# Minibinder variants against an Actinomadura DUF4279 protein

The target was a DUF4279 domain-containing protein from Actinomadura.

Target sequence: MSSYYQIFLRAPEVGERLLSDIAGAAGVELSSSSTSGGGIDFAGGADTVKVQVELSHEFDDDYGIPFSQYPVVVTVIDLERSAAREEVLARDVFNKLAEAGIYSMLFVHDLSVLIDRADP

Starting binder: SEKEKIAEEIFEKVDEIFKAPQDKDKLEELKDLLEEYDSLGGGIDEKILDEMDDAIIELDISPSFLLKLYFKVKRAYEQ

The predicted pose of the binder on its target:
């Protein structure tokens, strides 16, 4: 059974600063996914990790997690699907984004478990 | 049950799609599984199938949509 880790965040501005911070935190270069109808706004990857960024999502609040207050979603995917490594990679991204000091963020497992949160 | 077996195939296909999200064959296979799951009473509404059609045409699927779908099926499977 697969598991998934995401960072839901709210930024003061959605723009180049946010994308640069995500790219730096994940160690990837982000490219626009500008094909029509796509759900992913930006994506990037390195040897063992793929990162997908959606600048807006439509999740309802659920499990006591206020998804609707955190419009940006960063999905971190381990390309060999090691759940332990994926959690480590995703937490590293979360911690590095928290170091920027300007993002309100939720670190979420399987859309149902709030692992951690950070505020500016 | 047959519905539960199809649900398990859906879980595996979602994981495969995360590894290769622009693989048309995998996207089409997921749609086929969703249609079969719905025919067995799984409750996959037309909006979900329409969004799969868009994803197949664009060769692009929203991670949020894919995970929302995955956990909808998983919640039902675990009841």
């Amino acid at each position: 059974m697969s598991s998934y880790y995401q960072i839901f965040l709210r930024a003061p501005e959605v723009g180049e600063r946010l994308l640069s911070d995500i790219a730096g935190a994940a160690g990837v270069e982000l490219s626009s996914s500008s094909t029509s109808g796509g759900g992913i706004d930006f994506a990037g990857g390195a040897d063992t990790v793929k990162v997908q960024v959606e600048l807006s999502h439509e999740f309802d609040d659920d499990y006591g997690i206020p998804f609707s207050q955190y419009p940006v979603v960063v999905t971190v995917i381990d390309l060999e699907r090691s759940a332990a490594r994926e959690e480590v990679l995703a937490r590293d991204v979360f911690n590095k984004l928290a170091e920027a000091g300007i993002y309100s963020m939720l670190f979420v497992h399987d859309l149902s478990v709030l692992i951690d949160r950070a505020d500016p | 049950s047959e519905k539960e077996k199809i649900a398990e195939e859906i879980f595996e296909k979602v994981d495969e799609i995360f590894k290769a999200p622009q693989d048309k064959d995998k996207l089409e296979e997921l749609k086929d599984l969703l249609e079969e799951y719905d025919s067995l009473g799984g409750g996959i509404d037309e909006k979900i199938l329409d969004e799969m059609d868009d994803a197949i045409i664009e060769l692009d699927i929203s991670p949020s949509f894919l995970l929302k779908l995955y956990f909808k099926v998983k919640r039902a499977y675990e009841q």

All structures and changes in binding described here were computed, and none was measured.

## The binder's first and fourth helices

When Val14Ile was modeled, the stability of the complex was essentially unaffected. Valine, in the binder's first helix, only grazed target Tyr4, and isoleucine did the same. The extra carbon apparently buried little new surface, and the starting design remained the incumbent.

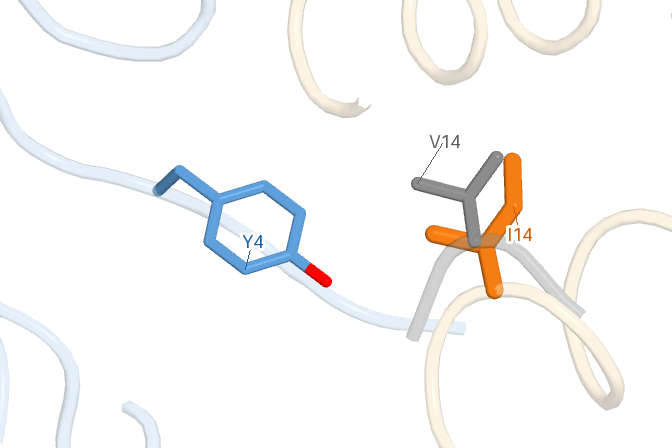
Val14Ile beside target Tyr4, with the old side chain in gray, the new one in orange and the target in blue. Each close-up shows one of several predicted models, with close polar atoms joined by dashes; the text counts only contacts that most of the models share.

Predicted binding after Lys68Leu was on par with that of the incumbent, so the swap was set aside. Both side chains rested on target Phe59 from the fourth helix, and binder Tyr77 picked up a contact with target Met1. Lysine's hydrocarbon stem probably served the aromatic ring about as well as leucine did.

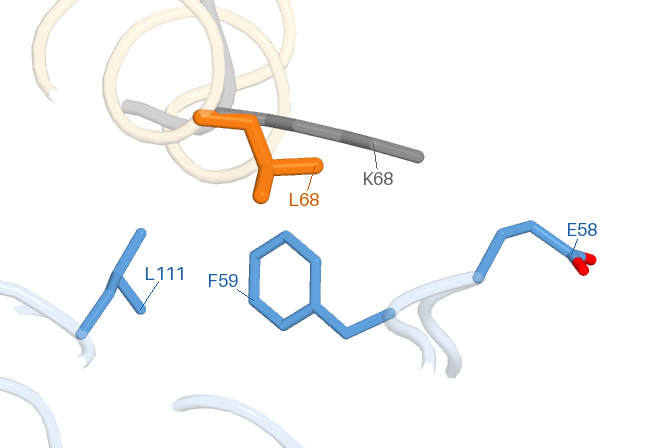
Lys68Leu with target Glu58, Phe59 and Leu111.

## The loop before the fourth helix, and that helix's ends

With Ser62Tyr introduced, the modeled complex was about as tight as before, and the incumbent stayed. The loop serine had touched target Gly39 and hydrogen-bonded to target Glu54. Tyrosine instead lay against target Gly38 and Gly39 and bonded to their backbone, while binder Arg75 lost its salt bridge to target Asp62. Gains and losses may have canceled.

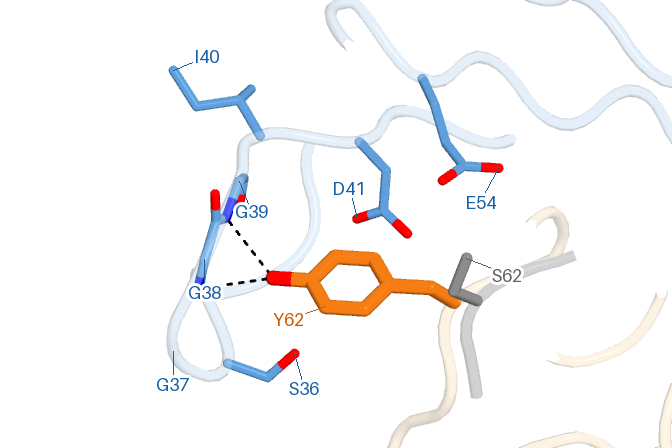
Ser62Tyr with target residues Ser36 through Asp41 and Glu54.

Relative to the incumbent, Asp60Pro strengthened the predicted association and was carried forward. Aspartate had only skimmed target Ser33, Thr35 and Ile40. Proline settled against Ile40, and its backbone formed a hydrogen bond with that of target Gly39. Farther away, the backbone of binder Phe18 gained bonds to target Lys50 and Gln52, and that of binder Lys19 to Lys50. A rigid, nonpolar ring plausibly suited the isoleucine better than a carboxylate, while also holding the loop in position.

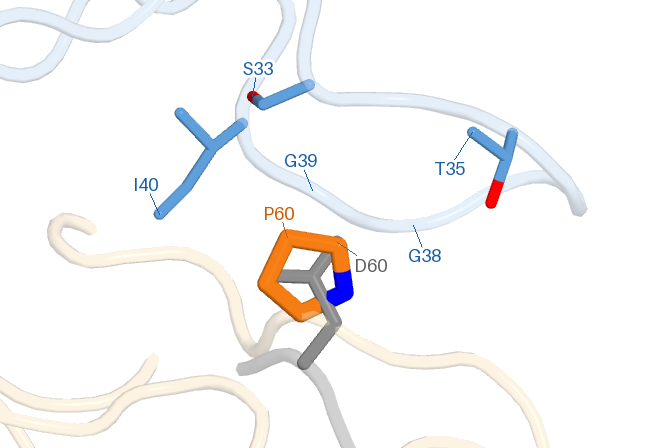
Asp60Pro with target Ser33, Thr35, Gly38, Gly39 and Ile40.

The prediction for Tyr77Glu was that binding would be largely untouched, and the swap was not kept. Tyrosine, near the end of the fourth helix, had leaned on target Met1, whereas glutamate found no lasting partner. That contact with the tip of the target chain seemed to be worth little.

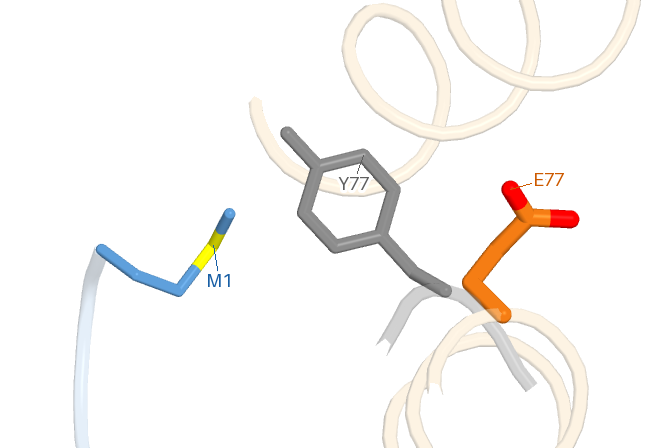
Tyr77Glu near target Met1.

When Leu59Pro was modeled, the complex was stabilized, and this swap joined Asp60Pro in the incumbent. Leucine had brushed target Ser36 and Gly38, and proline made no persistent contact, so direct packing did not explain the gain. Binder Phe18 traded its backbone hydrogen bonds for packing against target Thr75 and Arg81. Consecutive prolines may have stiffened the loop in a shape suited to the target.

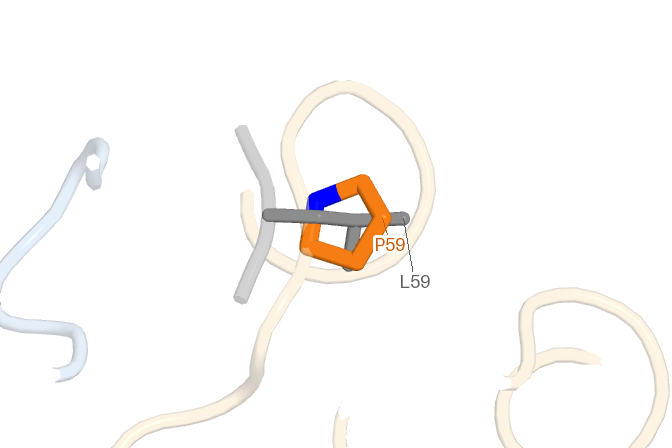
Leu59Pro in the binder loop, with no target residue near enough to draw.

Computed binding after Pro63Ser was worse than the incumbent's, and proline was retained. At the start of the fourth helix, its ring had nestled among target Ile40, Gln52, Glu54 and Thr75. Serine hydrogen-bonded to target Asp41 and Glu54 but packed only against Gln52, and the binder shifted on the target. The new polar bonds, which compete with water, apparently did not repay the lost fit.

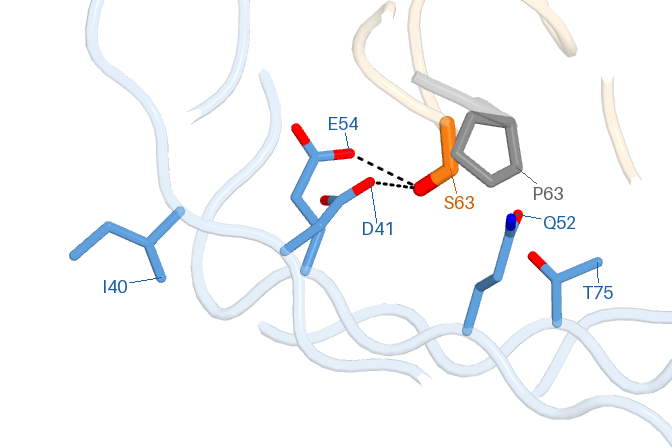
Pro63Ser among target Ile40, Asp41, Gln52, Glu54 and Thr75.

Once Glu58Gly was introduced, the predicted complex was much weaker, and the variant was dropped. The loop glutamate had made only glancing contact with target Thr35 and Ser36, and glycine held none, a small difference for so large an effect. Binder Pro60 also came off target Ile40, suggesting that glycine's flexibility loosened the neighboring loop.

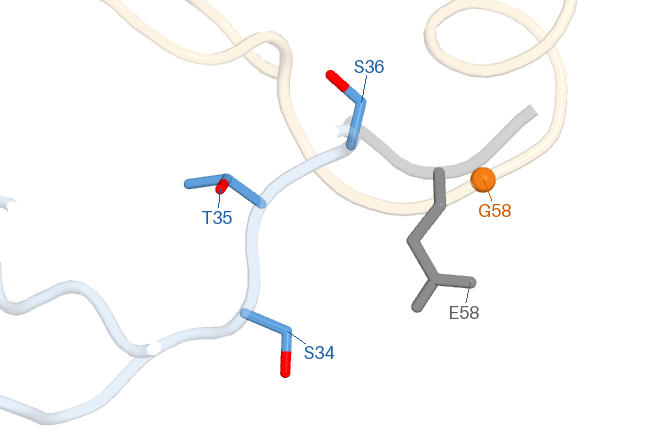
Glu58Gly with target Ser34, Thr35 and Ser36.

## Around target Tyr4

Compared with the incumbent, Phe18Met strengthened the modeled association and was adopted alongside both prolines. From the first helix, phenylalanine had contacted target Tyr4, Thr75, Ile77 and Arg81. Methionine kept Tyr4 and Ile77, and its backbone bonded to target Gln52. Elsewhere, binder Lys19 reached target Leu79, binder Leu67 met target Gln6, and binder Tyr70 bonded to the backbone of target Ser2. A slimmer, flexible hydrophobic side chain may have let both helices seat better.

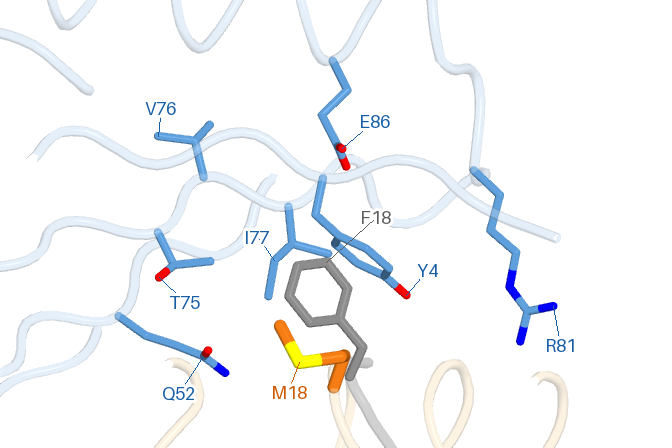
Phe18Met with target Tyr4, Gln52, Thr75, Ile77 and Arg81.

Phe71Arg was expected to compromise binding, so the incumbent stood. In the fourth helix, phenylalanine had lain against target Tyr4, Asp110 and Leu111. Arginine stayed on Leu111, bonded to its backbone, touched target Tyr63 and formed a salt bridge with target Asp62, but it left Tyr4 and Asp110. Aromatic packing probably mattered more here than the added polar links.

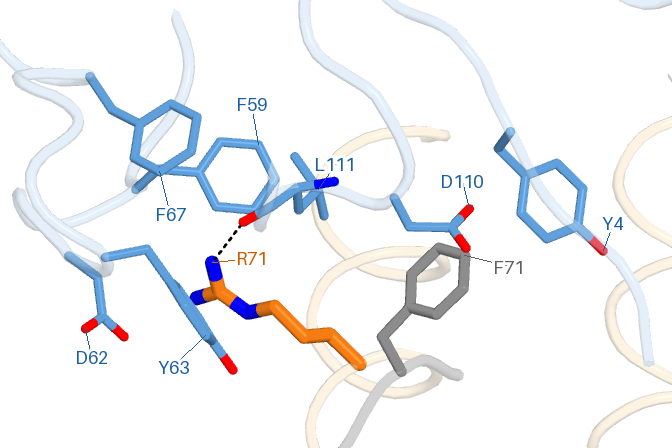
Phe71Arg with target Tyr4, Asp62, Tyr63, Asp110 and Leu111.

## The target's glycine-rich loop and the end of the binder's first helix

Modeling Pro60Ala gave a destabilized complex, and the swap was rejected. Proline had fitted against target Gly38 and Ile40, with a backbone hydrogen bond to target Gly39, and alanine preserved none of this. Because alanine could in principle make the same backbone bond, its loss suggested that the ring helped set the loop's geometry.

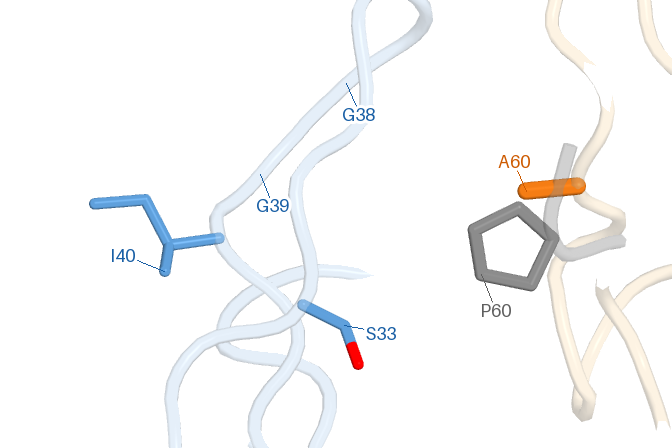
Pro60Ala with target Ser33, Gly38, Gly39 and Ile40.

Predicted binding after Lys19Ala roughly matched that of the incumbent, which was retained. Lysine had rested on target Leu79 while lying near the like charge of target Arg81. Alanine removed both features but kept the backbone hydrogen bond to target Lys50. Either the side chain contributed little, or relief from repulsion offset the lost packing.

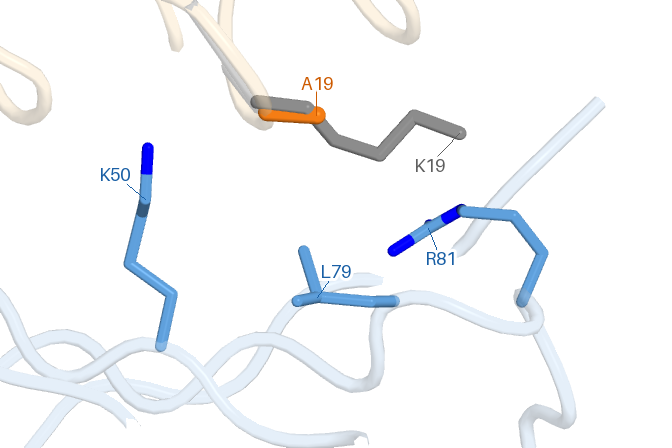
Lys19Ala with target Lys50, Leu79 and Arg81.

When Ile61Arg was introduced, the computed complex was far weaker, and isoleucine stayed. This loop residue had lightly touched target Gly39 and Ile40, and arginine was just as marginal against target Thr35, Ser36 and Ile40. The losses lay elsewhere, as binder Met18, Lys19 and Pro21 parted from target Gln52, Leu79 and Ile40, respectively. Isoleucine may have supported the binder's own structure in a way that a long, charged side chain could not.

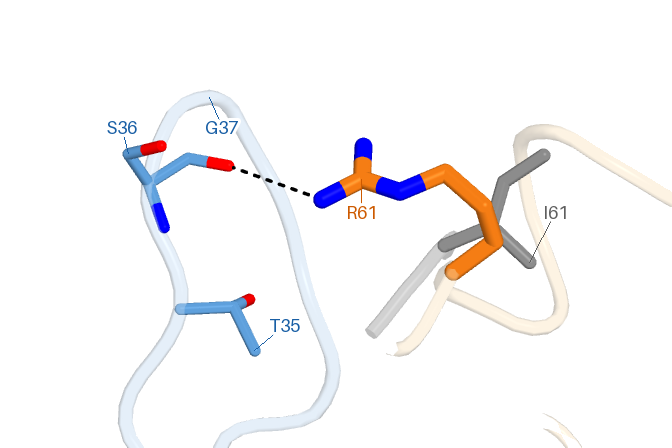
Ile61Arg with target Thr35, Ser36 and Gly37.

Relative to the incumbent, Pro60Met greatly weakened the predicted association and was discarded. Methionine gave up proline's hold on target Gly38, Gly39 and Ile40 and merely skirted target Ser33 through Thr35. Backbone bonds from binder Met18 and Lys19 to the target also disappeared. With aspartate and alanine likewise inferior, the position seemed to need proline's shape more than hydrophobicity alone.

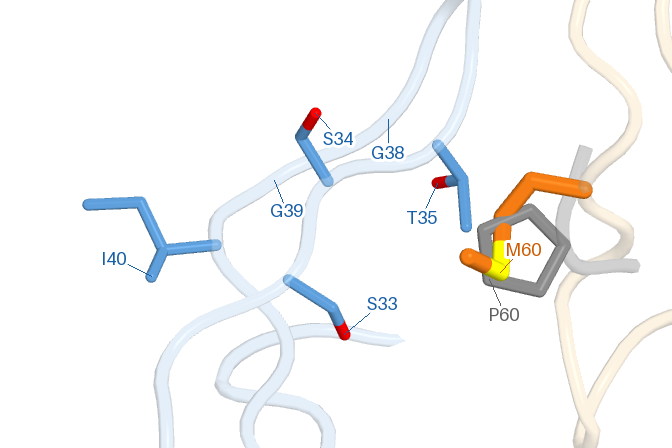
Pro60Met with target Ser33 through Thr35 and Gly38 through Ile40.

Glu58Asp was predicted to leave binding much as it was, and the incumbent was unchanged. Glutamate had sat against target Gly37, while the shorter aspartate grazed target Ser36 through Gly39. Binder Glu51 also came near the like charge of the target's own Glu58. Given the earlier glycine result, either acid may have sufficed to keep this loop from becoming too mobile.

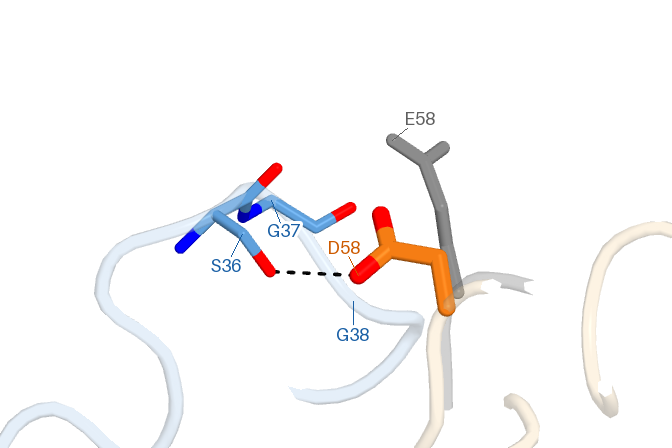
Glu58Asp with target Ser36, Gly37 and Gly38.

## Along the fourth helix and its approach

When Lys74Glu was modeled, the complex was strongly destabilized, so lysine was kept. Both side chains contacted target Met1, but only lysine formed a salt bridge with target Asp110. Reversing the charge removed that attraction and probably added repulsion between the carboxylates.

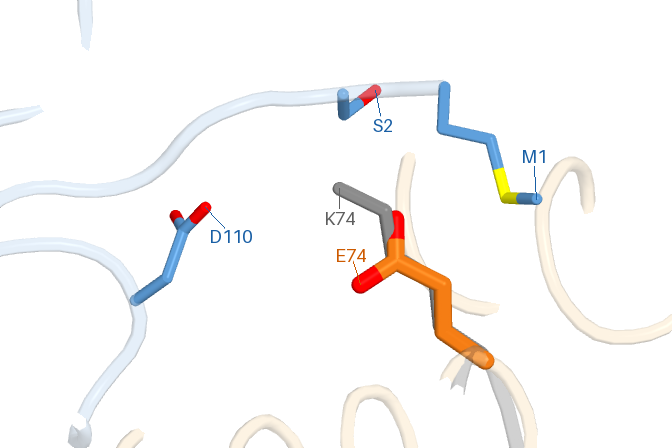
Lys74Glu with target Met1, Ser2 and Asp110.

Computed binding after Ser62Asn was far worse than the incumbent's, and the swap went no further. Asparagine remained against target Gly39 but lost serine's hydrogen bond to target Glu54. Tyrosine had lost that bond without penalty in the starting design, perhaps because it bonded to the target backbone instead. Asparagine offered no such replacement.

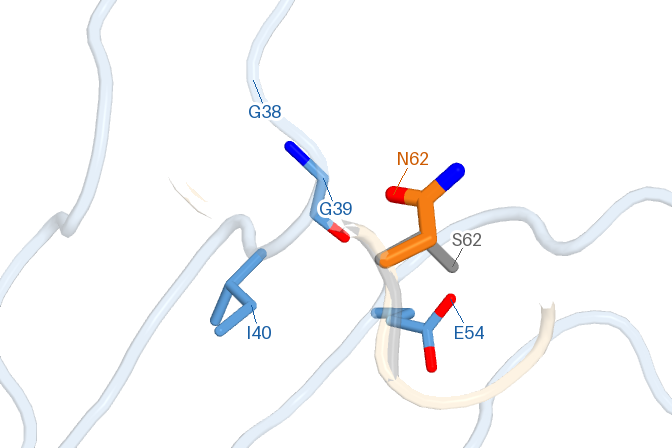
Ser62Asn with target Gly38, Gly39, Ile40 and Glu54.

With Leu67Met in place, the predicted complex was weaker, and leucine was retained. Leucine had packed against target Tyr4 and Gln6, whereas methionine kept Tyr4 and exchanged Gln6 for target Leu111. The branched side chain probably fitted this spot better and had less freedom to lose on binding.

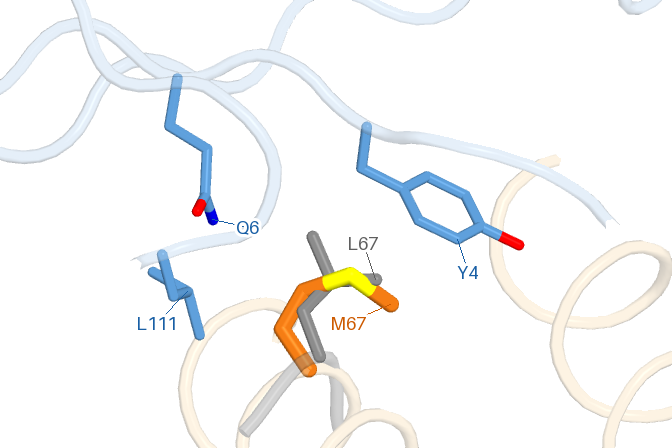
Leu67Met with target Tyr4, Gln6 and Leu111.

## The loop after the first helix

Against the incumbent, Pro21Met sharply weakened the modeled association and was not adopted. Proline had rested on target Ile40, while methionine found no stable contact. Binder Met18 and Lys19 lost their backbone bonds to target Gln52 and Lys50, and Lys50 bonded to binder Met18 and Ala20 instead. The ring likely both covered Ile40 and oriented the adjoining backbone.

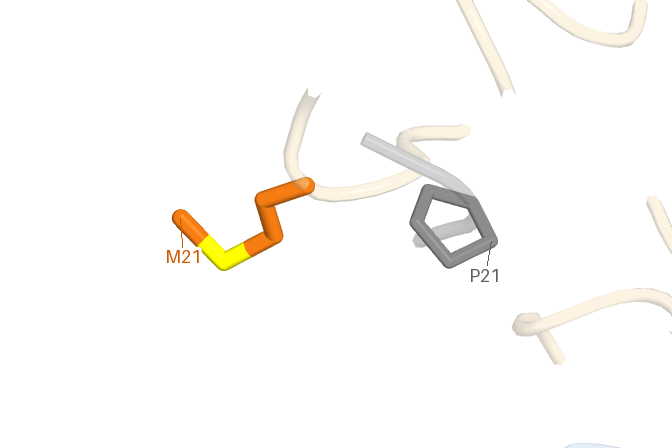
Pro21Met, with the old binder overlaid on the new pose and no target residue near enough to draw.

## The whole interface

The best design combined Phe18Met, Leu59Pro and Asp60Pro, and its predicted binding was far better than that of the starting binder.

Final binder: SEKEKIAEEIFEKVDEIMKAPQDKDKLEELKDLLEEYDSLGGGIDEKILDEMDDAIIEPPISPSFLLKLYFKVKRAYEQ

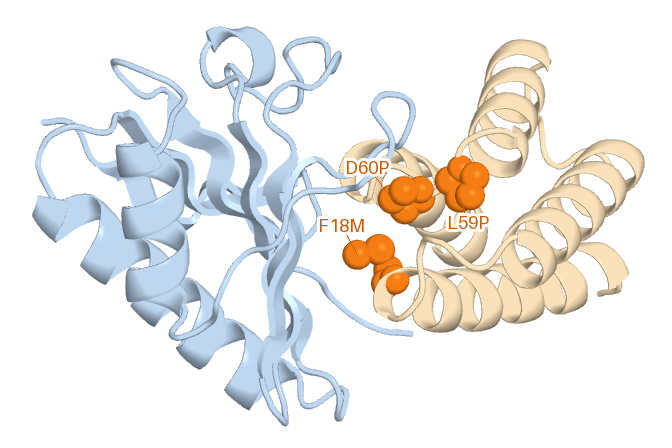
The final complex, with the target in pale blue, the binder in pale orange and the side chains of binder Met18, Pro59 and Pro60 as orange spheres.

The predictions favored a binder that met the target's glycine-rich loop and Ile40 with rigid, compact residues. Binder prolines at 21, 60 and 63 all packed against that isoleucine, and every replacement tried for them did worse. Proline at 59 helped without a lasting contact of its own. Nearby, the models preferred isoleucine to arginine at 61, accepted either acid at 58, and favored a residue at 62 that hydrogen-bonded to the target, as serine did to Glu54.

Around target Tyr4, the predictions favored nonpolar binder side chains of particular shapes: methionine at 18, leucine at 67 and phenylalanine at 71. They also favored a positive charge at 74, opposite target Asp110. Binder positions 14, 19, 68 and 77 each tolerated the swap tried there. The changes to avoid, by these predictions, were removing the prolines around target Ile40, placing glycine at 58 or asparagine at 62, putting arginine at 61 or 71, and reversing the charge at 74.